Interviewer: An arginine sits on a strand at this site, in a fibronectin type-III domain of human receptor-type tyrosine-protein phosphatase beta, and a nanobody is set against it.

The target is KVANLEANNNGRMRSLVVSWSPPAGDWEQYRILLFNDSVVLLNITVGKEETQYVMDDTGLVPGRQYEVEVIVESGNLKNSERCQGRTVPLAVL

The starting nanobody is QVQLQESGGGLVQPGGSLRLSCAASGTTFSGKDVGWYRQAPGKERELVASIDSRDDTWYAESVEGRFTISRDNVKNTLYLQMNSLKPEDTAMYYCRDDITKSWGQGTQVTVSS

Numbering sequentially along each chain, that arginine is R31. What meets it?

Designer: The binder's D52, through a salt bridge. All structures and binding effects here are computed, with no experimental measurement behind them. The binder's framework lies along target strand residues V40 to N43, while its CDR3 reaches target D56 and D57.

Interviewer: How does the first mutant, S50A with R54K in CDR2, compare?

Designer: It scores far below the start, and its placement is uncertain. Binder S50 only grazes target N43, but R54 forms salt bridges with target E28 and E73. Lysine keeps the charge, though perhaps not the reach.

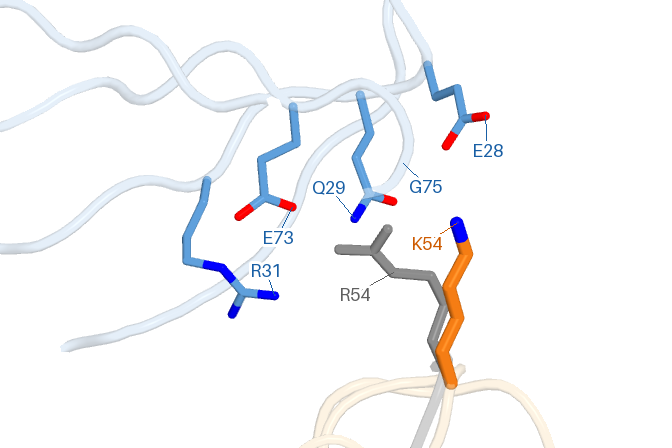
R54K, overlaid on the earlier pose near target E28, R31 and E73, with the old side chain gray, the new orange and target residues blue. These views use one predicted model apiece and draw its polar contacts as dashes; the text counts only contacts that most of the models share.

Interviewer: What about S53Q in CDR2 with K101L in CDR3?

Designer: They are predicted to diminish binding sharply, leaving no reliable pose. Binder K101 lies against target Y53 and D57, hydrogen-bonds to V54's backbone and pairs with D56. Leucine cannot supply those polar bonds. Binder S53 merely brushes target Q29.

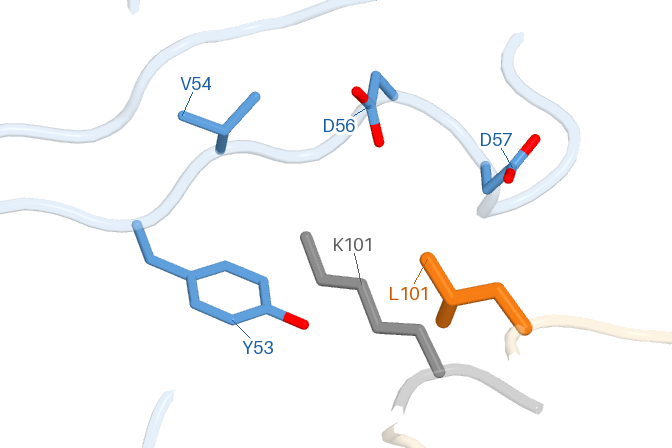
K101L beside target Y53, V54, D56 and D57.

Interviewer: And D33Q in CDR1 with R54F?

Designer: That mutant falls far below the start, with no trustworthy placement. Binder D33 hydrogen-bonds to target T45's side chain and backbone. Glutamine can still donate and accept such bonds, whereas phenylalanine cannot form R54's salt bridges.

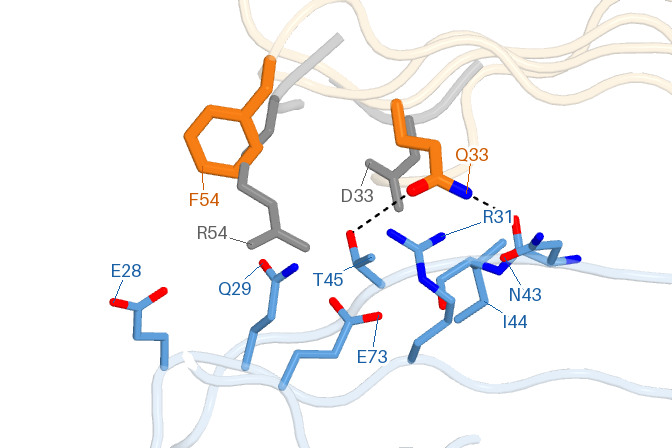
D33Q and R54F near target T45, E28 and E73.

Interviewer: Suppose those positions take D33E and R54W?

Designer: The score is again far below the start, and the pose unresolved. Glutamate pushes the charge facing target T45 farther out, and tryptophan offers the target's glutamates bulk without charge. Either could matter.

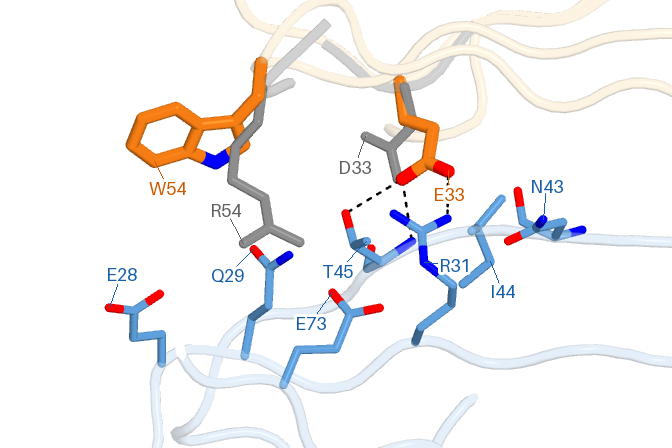
D33E and R54W near target T45, E28 and E73.

Interviewer: How do S53T, R54N, D98Y and I99T fare together?

Designer: They score below the start, without a dependable pose. Besides removing R54's charge, they alter CDR3, where D98 rests on target I44 and I99 skims T45. Four edits leave the cause open.

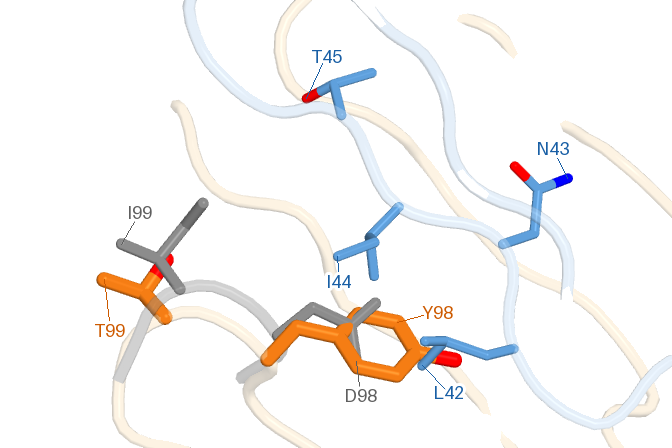
D98Y and I99T beside target I44 and T45.

Interviewer: What happens with D52N and R54Q?

Designer: Binding is predicted to diminish, and the docking is doubtful. Neutral amides replace both charges, so the salt bridges to target R31, E28 and E73 cannot form.

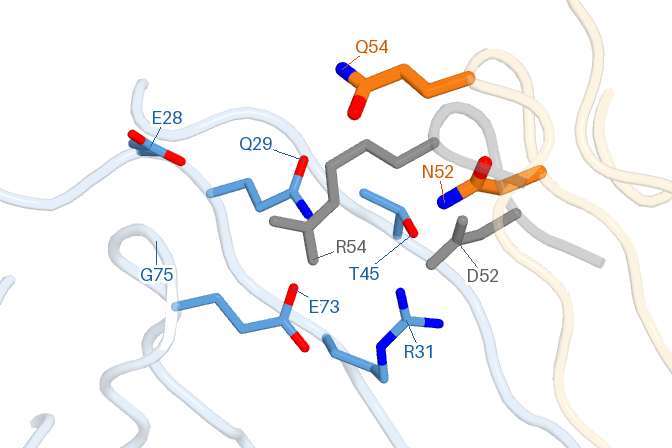
R54Q and D52N near target E28, R31 and E73.

Interviewer: And R96K with K101Y, in CDR3?

Designer: This pair lands far below the start, with no clear pose. Binder R96 and K101 pair with target D57 and D56, respectively. Leaving that acidic loop just one lysine may be costly.

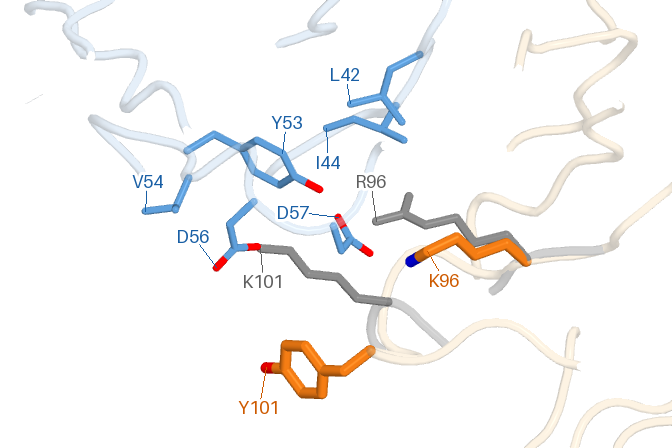
K101Y and R96K, overlaid on the earlier pose near target Y53, D56 and D57.

Interviewer: What of D33M with S50Q?

Designer: They are predicted to diminish binding greatly, and the model cannot place the binder reliably. Methionine is a poor substitute for D33's hydrogen bonds to target T45, and glutamine might crowd target N43.

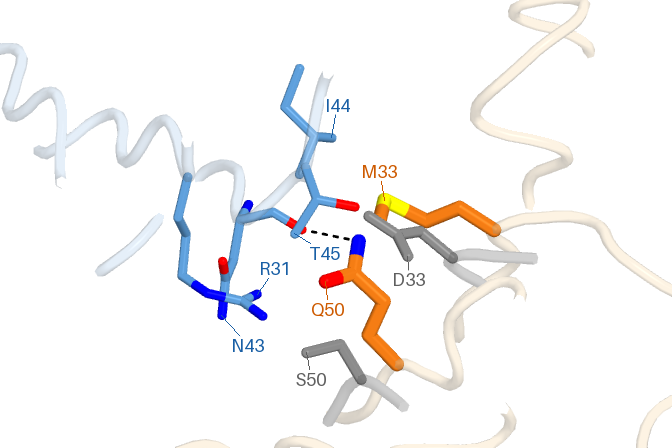
D33M and S50Q beside target N43 and T45.

Interviewer: How about F29R in CDR1 with D52Y?

Designer: This scores above the start and becomes the best design so far. Binder Y52 trades the salt bridge for hydrogen bonds to target R31 and N43, including N43's backbone, and leans on N43. Binder D56 now pairs with R31, and R96 gains a hydrogen bond to target Y53. Position 29 makes no lasting contact before or after, so tyrosine is the likelier contributor, though it is not isolated.

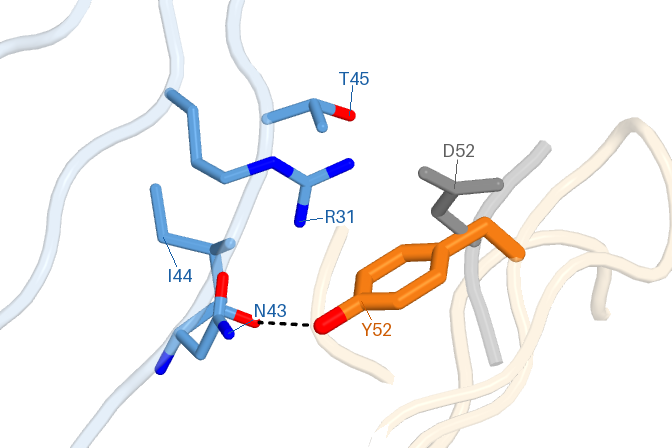
D52Y among target R31, N43, I44 and T45.

Interviewer: From there, what do R29F, G31L, Y52D and D98L do?

Designer: They score far below the best design so far, with an uncertain pose. The reversions undo the last change, removing Y52's bonds to target N43. Leucines also replace binder G31, which has no stable contact, and D98, against target I44.

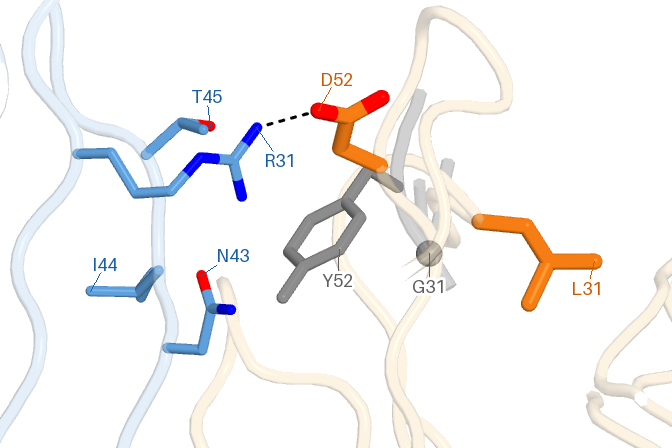
Y52D and G31L, with target R31 and N43.

Interviewer: And S50R, Y52F, R96Q and K101M?

Designer: A large drop in binding is predicted, with no convincing placement. Phenylalanine lacks Y52's hydrogen-bonding hydroxyl, arginine adds bulk near target N43, and both positive charges facing the target's acidic loop disappear.

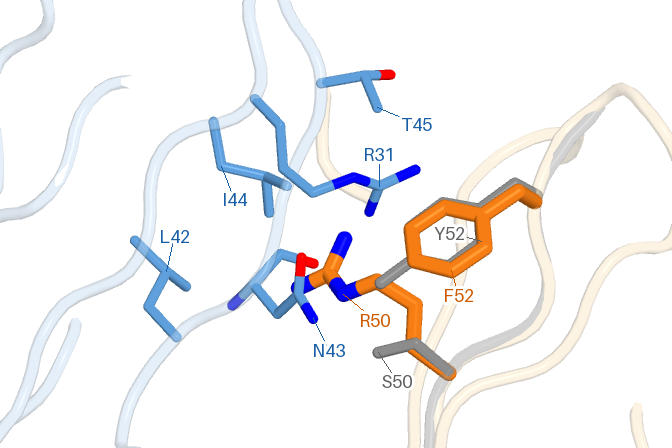
Y52F and S50R, overlaid on the earlier pose near target R31 and N43.

Interviewer: What about D33S, Y52P, R54Q and R96S?

Designer: That mutant scores far below the best design so far, and its pose is unreliable. It removes Y52's ring and R96's partnership with target D57, and shortens the side chain bonded to T45. Binder R54 by now only grazes target E28.

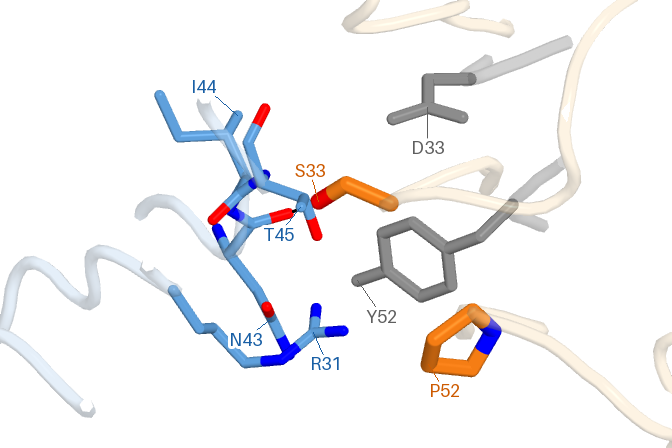
Y52P and D33S near target R31, N43 and T45.

Interviewer: Then R54M with D98P?

Designer: These are predicted to diminish binding markedly, without a settled pose. R54 has little contact to lose, so proline may be distorting CDR3 beside target I44, but that is an inference.

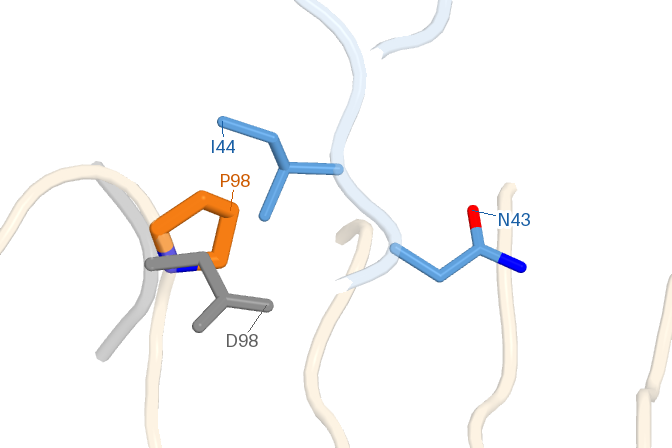
D98P beside target N43 and I44.

Interviewer: How do Y52D, D56G, W58F and D98Y compare?

Designer: They come in far below the best design so far, with placement in doubt. Both binder partners of target R31, Y52 and D56, are replaced, the ring covering target V40 and N43 shrinks, and a larger residue faces I44.

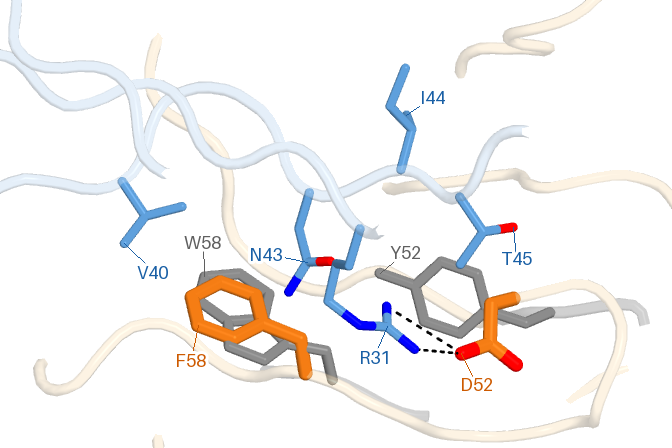
Y52D and W58F near target R31, V40 and N43.

Interviewer: And R96V with K101R?

Designer: Predicted binding diminishes steeply, and no dependable pose emerges. Position 101 stays positive, but valine cannot reproduce R96's bonds to target Y53 and D57.

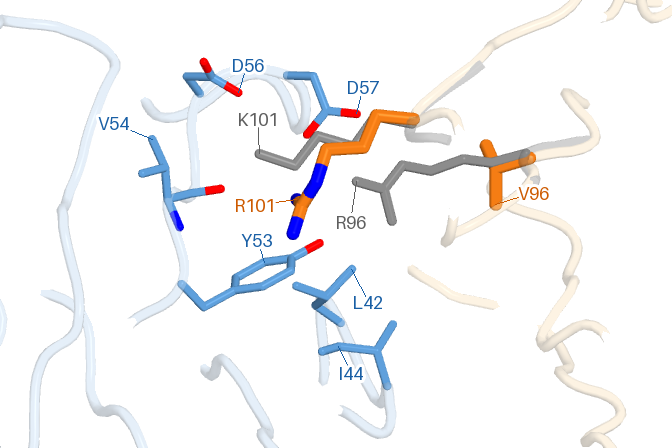
K101R and R96V, overlaid on the earlier pose near target Y53, D56 and D57.

Interviewer: What if only Y52D and W58F are made?

Designer: The mutant scores below the best design so far. Binder D52 regains its salt bridge to target R31, but binder D56 loses its own. F58 still touches target V40, yet neither new residue holds N43, and binder E46 loses target V39. Thinner coverage of the strand may explain the result.

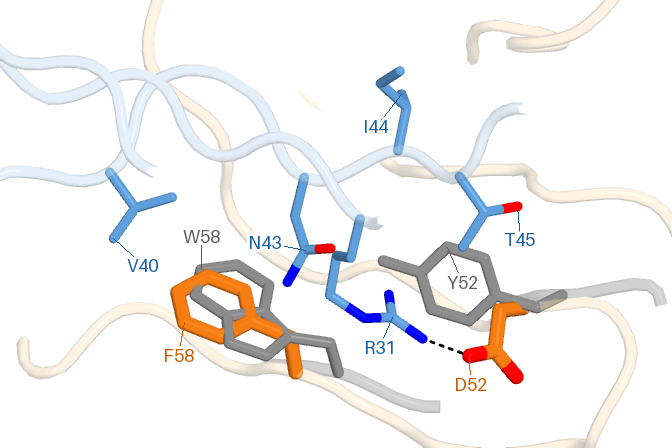
Y52D and W58F beside target R31, V40 and N43.

Interviewer: What about R54Y with K101R?

Designer: Together they are predicted to diminish binding. Binder R101 keeps its contacts with target Y53, V54 and D56, adding a hydrogen bond to Y53 and a salt bridge to D57. However, Y54 finds no steady partner, and binder D56 releases target R31, which may outweigh those additions.

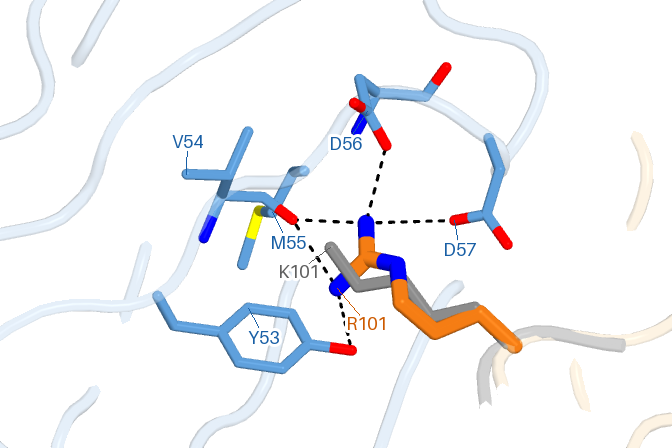
K101R beside target Y53, V54, D56 and D57.

Interviewer: And T28S with G31L, in CDR1?

Designer: They score above the best design so far, and both carry forward. Neither position touches the target consistently before or after, so contacts do not explain the gain. A change in loop shape is one possibility.

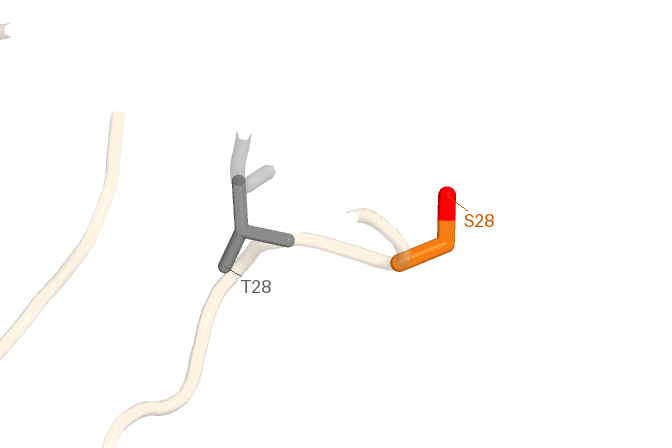
T28S, with the old binder overlaid on the new pose and no target residue close enough to draw.

Interviewer: What do D33Q, S50T, D56E and D98N add up to?

Designer: They are predicted to boost binding, and all are kept. Binder Q33 retains the hydrogen bond to target T45, adds one to its backbone and rests on I44. Y52 spreads onto I44 and T45 too. Binder E56 still pairs with target R31, N98 still meets I44, and T50 only brushes N43. Credit cannot be divided, but D33Q's earlier poor showing with R54F evidently does not rule glutamine out.

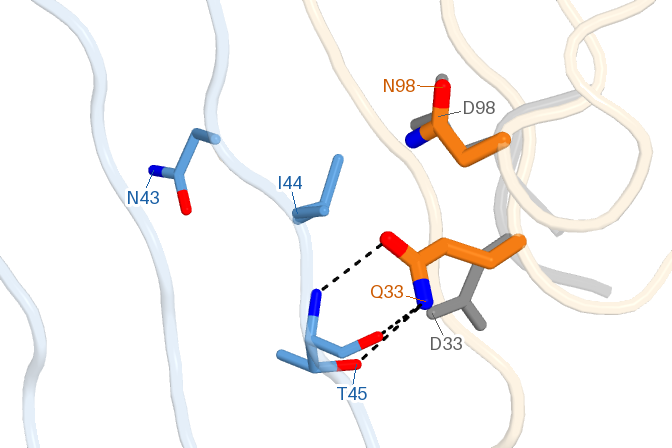
D33Q and D98N beside target N43, I44 and T45.

Interviewer: Which design is best overall?

Designer: This last one, carrying T28S, F29R, G31L, D33Q, S50T, D52Y, D56E and D98N. It scores far above the start, though its predicted interface is only moderately confident.

Its sequence is QVQLQESGGGLVQPGGSLRLSCAASGTSRSLKQVGWYRQAPGKERELVATIYSRDETWYAESVEGRFTISRDNVKNTLYLQMNSLKPEDTAMYYCRDNITKSWGQGTQVTVSS

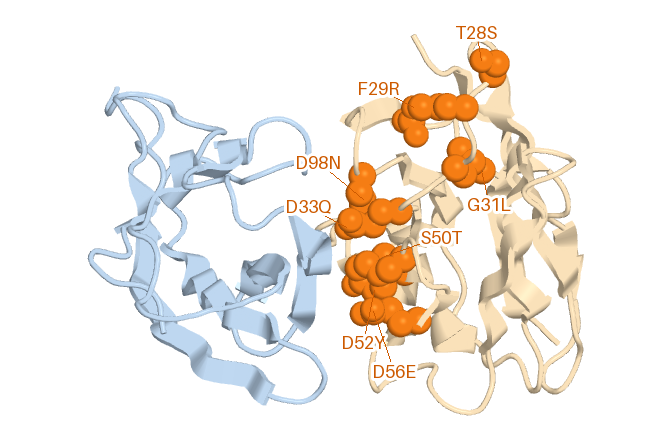
The final complex, with the target pale blue, the binder pale orange and side chains differing from the start as orange spheres.

Interviewer: What does this target want from a binder?

Designer: The predictions favor broad coverage of its strand from V39 to T45. That means binder tyrosine at 52, bonding to target R31 and N43, tryptophan at 58 over V40 and N43, and a hydrogen-bonding side chain such as glutamine at 33 for T45. An acid at binder 56 pairs with target R31, and aspartate or asparagine at 98 sits against I44.

The target's acidic loop, D56 and D57, appears to want binder R96 and K101, supported by W103. Binder Y37, E44, E46 and L47 supply framework contacts, with E44 pairing with target R64 and L47 bonding backbone to backbone with V40. These framework residues are never varied, so their importance is untested.

The predictions argue against removing the positive charges at binder 96 and 101 or shrinking the rings at 52 and 58. Every mutant replacing binder R54 also scores below its parent. Since edits always come in groups, these warnings apply most firmly to the combinations tried.